A binder for this site on the TIGR04076 family protein from Marseilla massiliensis faces a mixed surface. It must cover aromatic and aliphatic side chains on a helix and nearby loops while accommodating the polar and charged groups among them.

Target sequence: MKKVKITVLKREFKADLAAEYGCDGLGPCGRLKDGQVFYAGIDCPPGLCNTAWKCMHQYIFALQNGVESFFFDNWCRQPRTAIACCNDGFRPVYFKLETTDEDIPNPEKK

Starting minibinder, 67 residues: SNMREIMRLLREVIERYKNIESEEEAKEFVRLFKEIMKKAKTPDELNFVKGVLGIYVNLNPQLKKYV

In silico complex, binder last:
């Protein structure tokens, strides 16, 4: 299996939805930074939100196992690439997922 | 963990059926995924296996017939 590079593309904040439905003081994600990079092996990388990991894990696993494209090859322009986001409706974080050429050392071990 | 065991089993099926060329292979691929779904102990594990199967169905629509 290959490692997958996870890049934080942007953090968004839906201010109109937050103003109408959000708690006071709700703001953009404070855990991640635009341009932040993680490398995924078997487990959620340190510092990546577990909720974001769960939303993306099937795409990451498929990329790690050599999948070239998604959604009937009518989605991302480049092969071995996915664009994903977490499921936070007020402050979604967008990620680029890219298969690397680096093998996961002993993928059955931690 | 049970998630790691599920991932190991899925990897084995994916490697064995890397090039699906017959109806029999397509049927067996989906059958093996369904067997792995039975090993899920949490909703997260079940949703993961279903999500991975959906990705492969989108790549090879003939699999849909056996889902």
């Amino acid at each position: 299996m290959k490692k997958v590079k996870i890049t934080v593309l942007k953090r968004e904040f839906k201010a109109d939805l937050a103003a109408e439905y959000g708690c006071d003081g709700l703001g953009p994600c404070g855990r991640l930074k635009d341009g932040q990079v993680f490398y995924a092996g078997i487990d959620c990388p340190p510092g990546l939100c577990n909720t974001a990991w769960k939303c993306m894990h099937q795409y990451i696993f498929a990329l790690q196992n050599g999948v070239e494209s998604f959604f009937f090859d009518n989605w991302c322009r480049q092969p071995r690439t996915a664009i994903a986001c977490c499921n936070d409706g007020f402050r979604p974080v967008y990620f680029k997922l890219e298969t690397t050429d680096e093998d996961i050392p002993n993928p059955e071990k931690k | 963990s049970n998630m790691r065991e599920i991932m190991r089993l899925l990897r084995e099926v994916i490697e064995r059926y890397k090039n699906i060329e017959s109806e029999e292979e397509a049927k067996e691929f989906v059958r093996l995924f369904k067997e792995i779904m039975k090993k899920a102990k949490t909703p997260d594990e079940l949703n993961f296996v279903k999500g991975v199967l959906g990705i492969y169905v989108n790549l090879n629509p003939q699999l849909k017939k056996y889902v």

Every structure and binding outcome here is computed, and none comes from measurement. Each step edits the incumbent, the best binder so far, and is compared with it.

## Step 1: I14V

Problem: What does I14V do in helix 1?

Solution: It is predicted to be tolerated, with little change. Ile14 only grazes target Phe61 and Asn65, whereas the smaller valine rests against Asn65. Binder Pro61 loses contact with target Phe72. The starting design remains the incumbent.

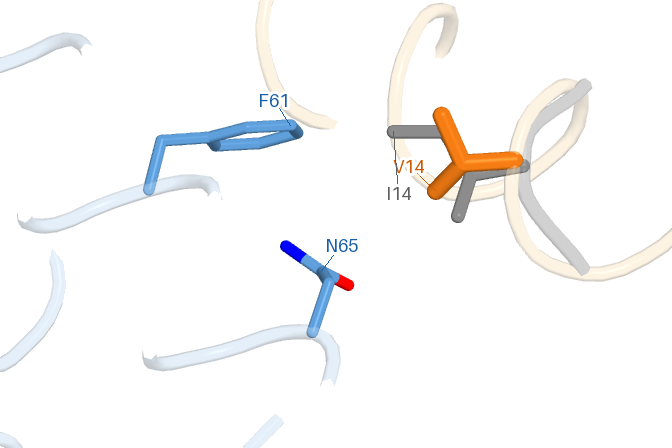
I14V beside Phe61 and Asn65, with the old side chain gray, the new one orange and target residues blue. In every panel, a dashed line is a polar contact in that particular model; the text follows the consensus of the predictions, so the two can differ.

## Step 2: R4T

Problem: How does R4T in helix 1 fare?

Solution: The edit is predicted to be damaging and is dropped. Arg4 lies against target Ile42 and forms a salt bridge with Asp43. Short, neutral threonine hardly reaches Ile42 and loses the bridge, which probably outweighs escaping the like charge of target Lys110.

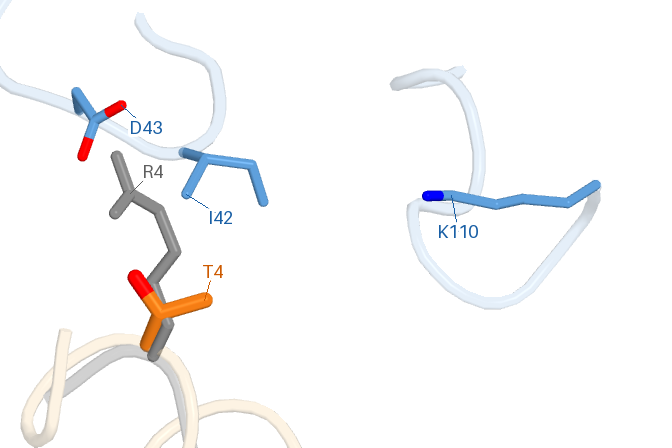
R4T with target Ile42, Asp43 and Lys110.

## Step 3: G51K

Problem: What follows from G51K in helix 3?

Solution: It is predicted to be advantageous and joins the incumbent. Glycine scarcely meets target Gln58, while lysine packs against it. The added surface may explain the gain, as may lysine's greater preference for helices.

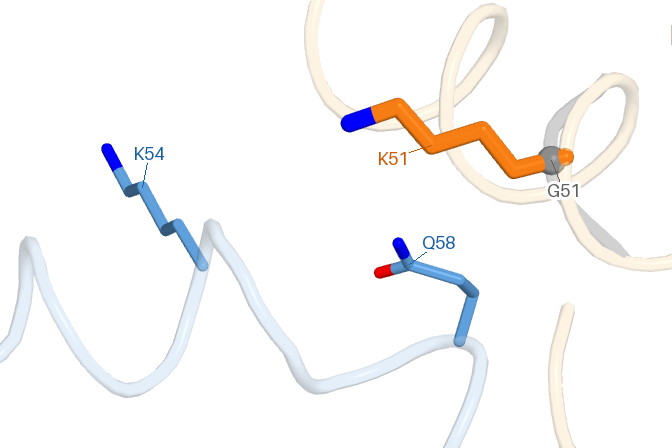
G51K with target Lys54 and Gln58.

## Step 4: E21K

Problem: Does E21K, a charge reversal in a loop, matter?

Solution: It is predicted to be advantageous and is kept. Neither side chain holds a steady target contact, so local contacts cannot explain this. Elsewhere, binder Asn58 moves from target Phe72 to Phe71 and hydrogen-bonds to its backbone, a possible indirect benefit.

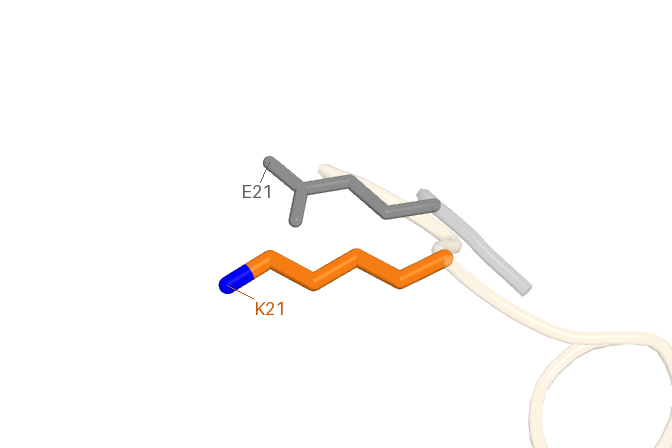
E21K, with no target residue near enough to draw.

## Step 5: D44N, I55T, Y56I

Problem: What happens with D44N, I55T and Y56I, all in helix 3?

Solution: Together they are predicted to be severely damaging, and the incumbent stands. No reliable pose emerges. Previously, Asp44 pairs with target Lys54, Ile55 contacts Gln58, Tyr59, Ala62 and Phe70, and Tyr56 covers Val67. Losing charge and nonpolar surface could both hurt, but the effects cannot be separated.

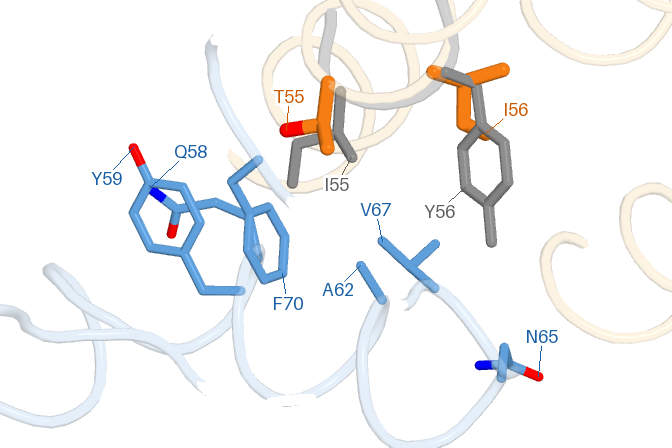
I55T and Y56I overlaid on the earlier pose, near target Gln58, Tyr59, Ala62, Val67 and Phe70.

## Step 6: L10V, R11S, F48V

Problem: How do L10V and R11S in helix 1 combine with F48V in helix 3?

Solution: The set is predicted to be very damaging and is discarded. The binder cannot be placed with confidence. In the incumbent, Leu10 and Phe48 share target Phe61, Phe48 also meets His57 and Gln58, and Arg11 reaches Met1. Shortening all three plausibly hollows out the interface.

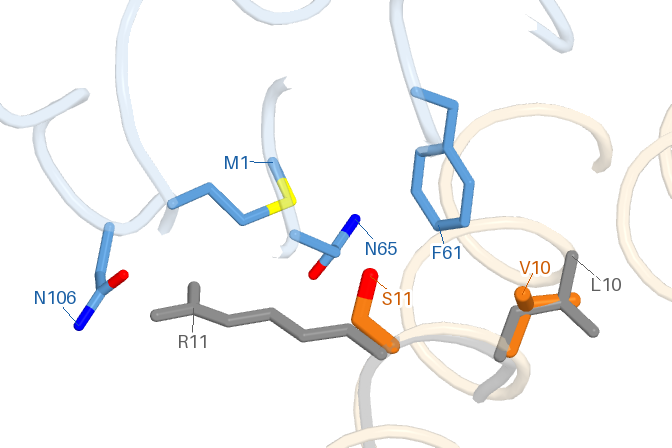
R11S and L10V on the earlier pose, with target Met1, Phe61, Asn65 and Asn106.

## Step 7: F48L

Problem: What is the effect of F48L in helix 3?

Solution: This edit is predicted to be damaging, so Phe48 stays. Leucine retains target His57 and Gln58 but loses Phe61. Other contacts rearrange, with binder Ile14 also leaving Phe61 and Ile55 trading Tyr59 for Val67. The broad aromatic ring appears to span this patch better than leucine can.

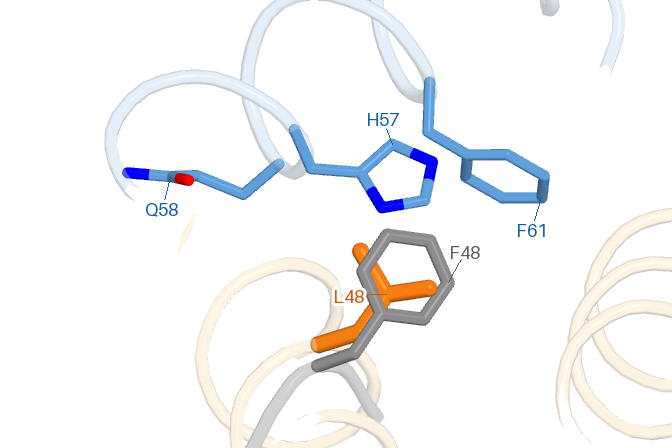
F48L with target His57, Gln58 and Phe61.

## Step 8: R4Y, L10D, I55A

Problem: What comes of R4Y and L10D in helix 1 with I55A in helix 3?

Solution: They are predicted to be heavily damaging and are dropped. The pose becomes uncertain. Tyrosine lacks Arg4's charge for target Asp43, aspartate brings charge where Leu10 meets Phe61, and alanine offers little of Ile55's packing surface. Any of these could contribute.

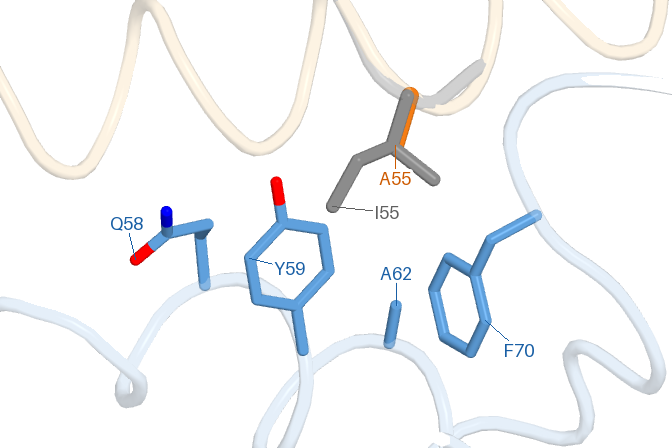
I55A on the earlier pose, with target Gln58, Tyr59, Ala62 and Phe70.

## Step 9: I55M

Problem: How does I55M in helix 3 compare?

Solution: It is predicted to be severely damaging, and Ile55 remains. Methionine preserves contact with target Gln58, Tyr59 and Phe70 but loses Ala62, and binder Asn58 loses its hydrogen bond to Phe71. Both side chains are nonpolar, so isoleucine's compact, branched shape probably matters.

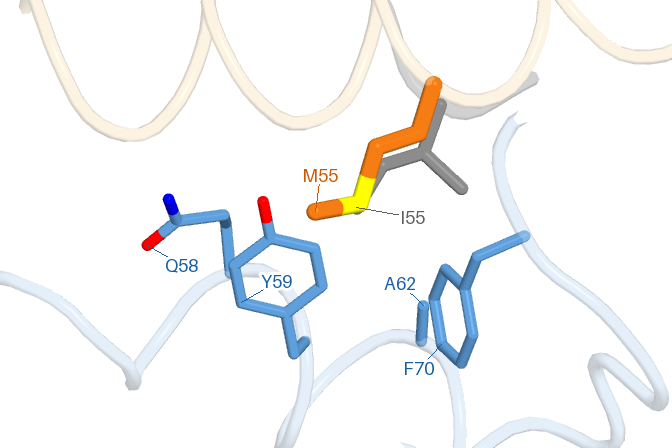
I55M with target Gln58, Tyr59, Ala62 and Phe70.

## Step 10: M7S, I14V, E15K

Problem: What do M7S, I14V and E15K do to helix 1?

Solution: The combination is predicted to be advantageous, and all three carry forward. Met7 packs against target Ile42, His57 and Phe61, while serine merely brushes the latter two. Val14 keeps Phe61 and adds Asn65, and position 15 has no steady contact before or after.

Binder Met3 now reaches His57 and Arg11 reaches Phe61, although Glu12 nears the like charge of target Glu108. Removing methionine's bulk may let the helix settle differently. No edit earns sole credit, and I14V alone makes little difference in step 1.

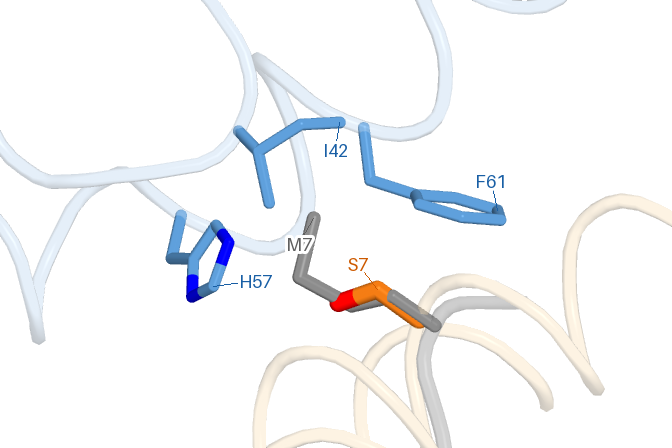
M7S with target Ile42, His57 and Phe61.

## Step 11: Y17F

Problem: Does Y17F in a loop change anything?

Solution: It is predicted to be tolerated, without a clear gain, and is not kept. Neither ring steadily touches the target, so the hydroxyl seems dispensable.

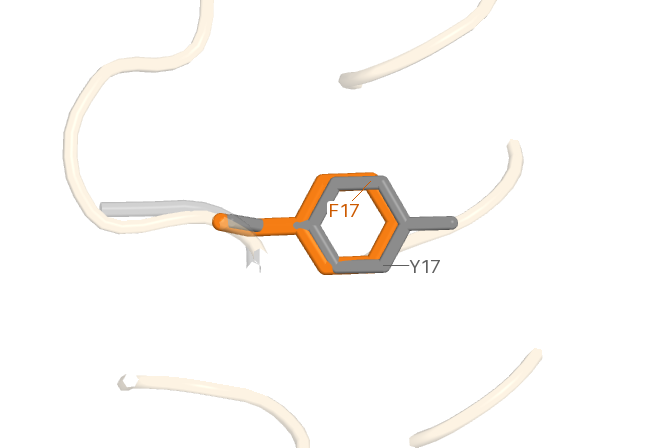
Y17F, with no target residue within drawing range.

## Step 12: E24D

Problem: What about E24D in helix 2?

Solution: The shorter acid is predicted to be tolerated, leaving the incumbent in place. Neither residue has a lasting target contact. Binder Glu12 no longer sits close to target Glu108, with no evident benefit.

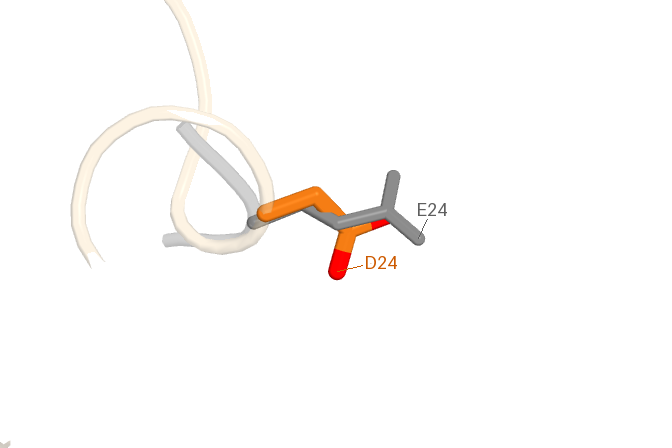
E24D, with no target residue close enough to show.

## Step 13: P43G

Problem: How does P43G in helix 3 fare?

Solution: Glycine is predicted to be tolerated, with no real change, so binder Pro43 stays. Neither engages the target steadily, and proline's rigidity appears unnecessary here.

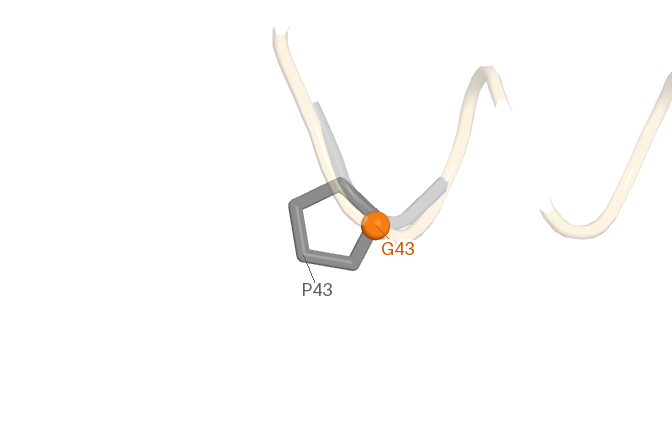
P43G, with no target residue nearby to draw.

## Step 14: R4N, L10I, R11N

Problem: What results from R4N, L10I and R11N in helix 1?

Solution: The trio is predicted to be very damaging and is set aside. Asn4 keeps target Ile42 but loses the Asp43 salt bridge, while Ile10 retains Phe61. Asn11 keeps Met1 and hydrogen-bonds to Asn65, but gives up Phe61 and Pro107.

The pose shifts, parting binder Met3 from His57 and Val14 from Phe61. The arginines' lost reach and charge are plausible causes, though neither is isolated here.

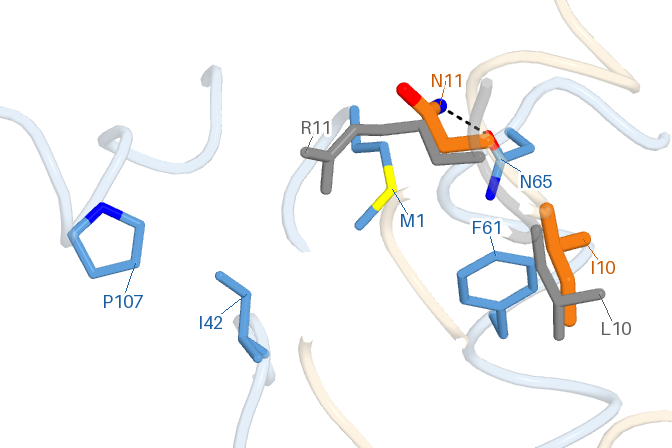
R11N and L10I with target Met1, Ile42, Phe61, Asn65 and Pro107.

## Step 15: R4L, D44L, Y56N

Problem: How does R4L in helix 1 fare alongside D44L and Y56N in helix 3?

Solution: These edits are predicted to be severely damaging, and none is kept. No dependable pose is found. Leucines cannot form the salt bridges to target Asp43 and Lys54, and polar asparagine replaces the ring against Val67. The losses may compound.

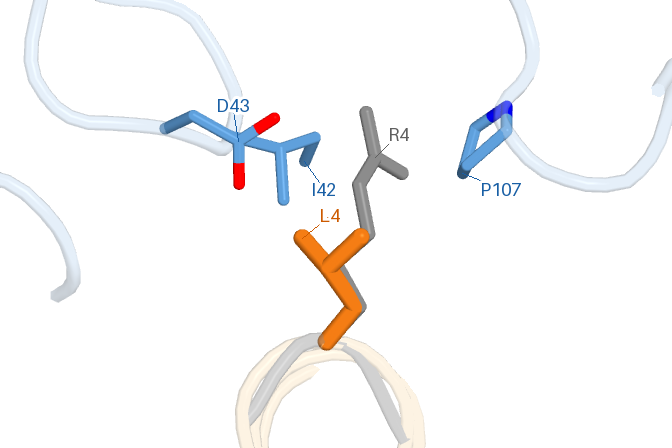
R4L on the earlier pose, with target Ile42, Asp43 and Pro107.

## Step 16: E12K

Problem: What does the charge reversal E12K do in helix 1?

Solution: It is predicted to be tolerated, with about the same standing, so Glu12 stays. Lysine removes the like-charge pairing with target Glu108 but makes only glancing contact. As in step 12, that repulsion seems to cost little.

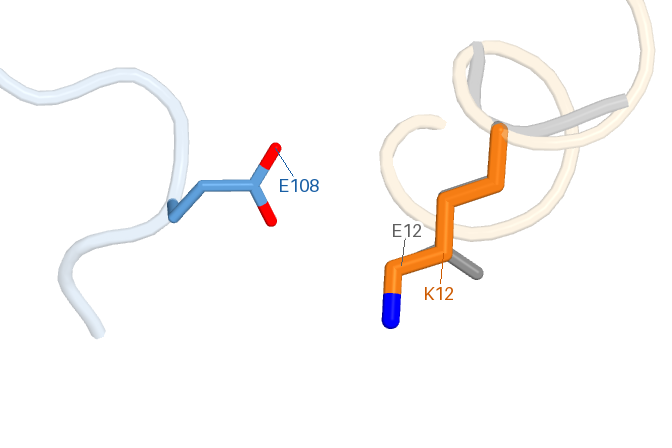
E12K with target Glu108.

## Step 17: L10V, Y56L, N58W

Problem: What follows from L10V in helix 1 with Y56L and N58W in helix 3?

Solution: The set is predicted to be heavily damaging, and the incumbent holds. Its pose cannot be trusted. Smaller side chains replace Leu10 against target Phe61 and Tyr56 against Val67, while bulky tryptophan could disrupt Asn58's hydrogen bond to Phe71. Their individual effects are unresolved.

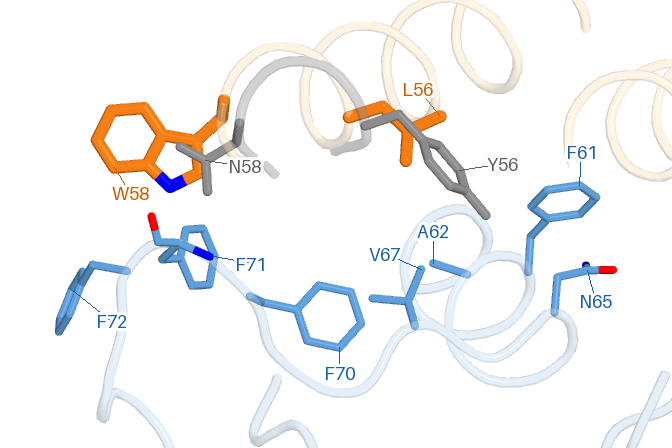
N58W and Y56L on the earlier pose, near target Ala62, Val67, Phe70, Phe71 and Phe72.

## The resulting design

The best design comes from step 10 and carries M7S, I14V, E15K, E21K and G51K. It is predicted to be far better than the start, with a confidently modelled interface.

Final sequence: SNMREISRLLREVVKRYKNIKSEEEAKEFVRLFKEIMKKAKTPDELNFVKKVLGIYVNLNPQLKKYV

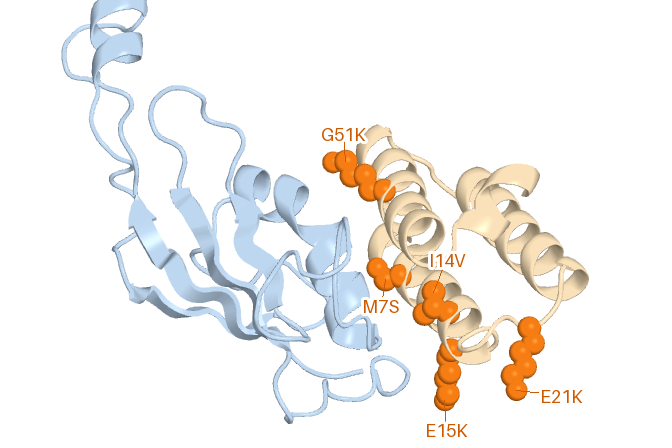
The final complex, with the target pale blue, the binder pale orange and side chains differing from the start as orange spheres.

## What the target wants

The predictions favor a closely fitted nonpolar center. Single edits support an aromatic ring at binder position 48, across target His57, Gln58 and Phe61, and branched isoleucine at 55, against Gln58, Tyr59, Ala62 and Phe70. Binder Leu10, Arg11, Val14 and Val52 also surround Phe61, while Tyr56 and Leu59 cover Val67, though their individual importance is less certain.

Around this center, the predictions favor Arg4 opposite target Asp43 and Lys51 against Gln58. Binder Asp44 pairs with Lys54 and Asn58 bonds to the Phe71 backbone, but both are changed only in groups. Lysine at 21 helps for unclear reasons, and serine at 7 works alongside Val14 and Lys15.

The modelled results argue against removing Arg4's charge, shrinking Phe48, substituting Ile55 on hydrophobicity alone, or changing several of these anchoring residues at once. The edits tried at binder positions 12, 17, 24 and 43 make little predicted difference.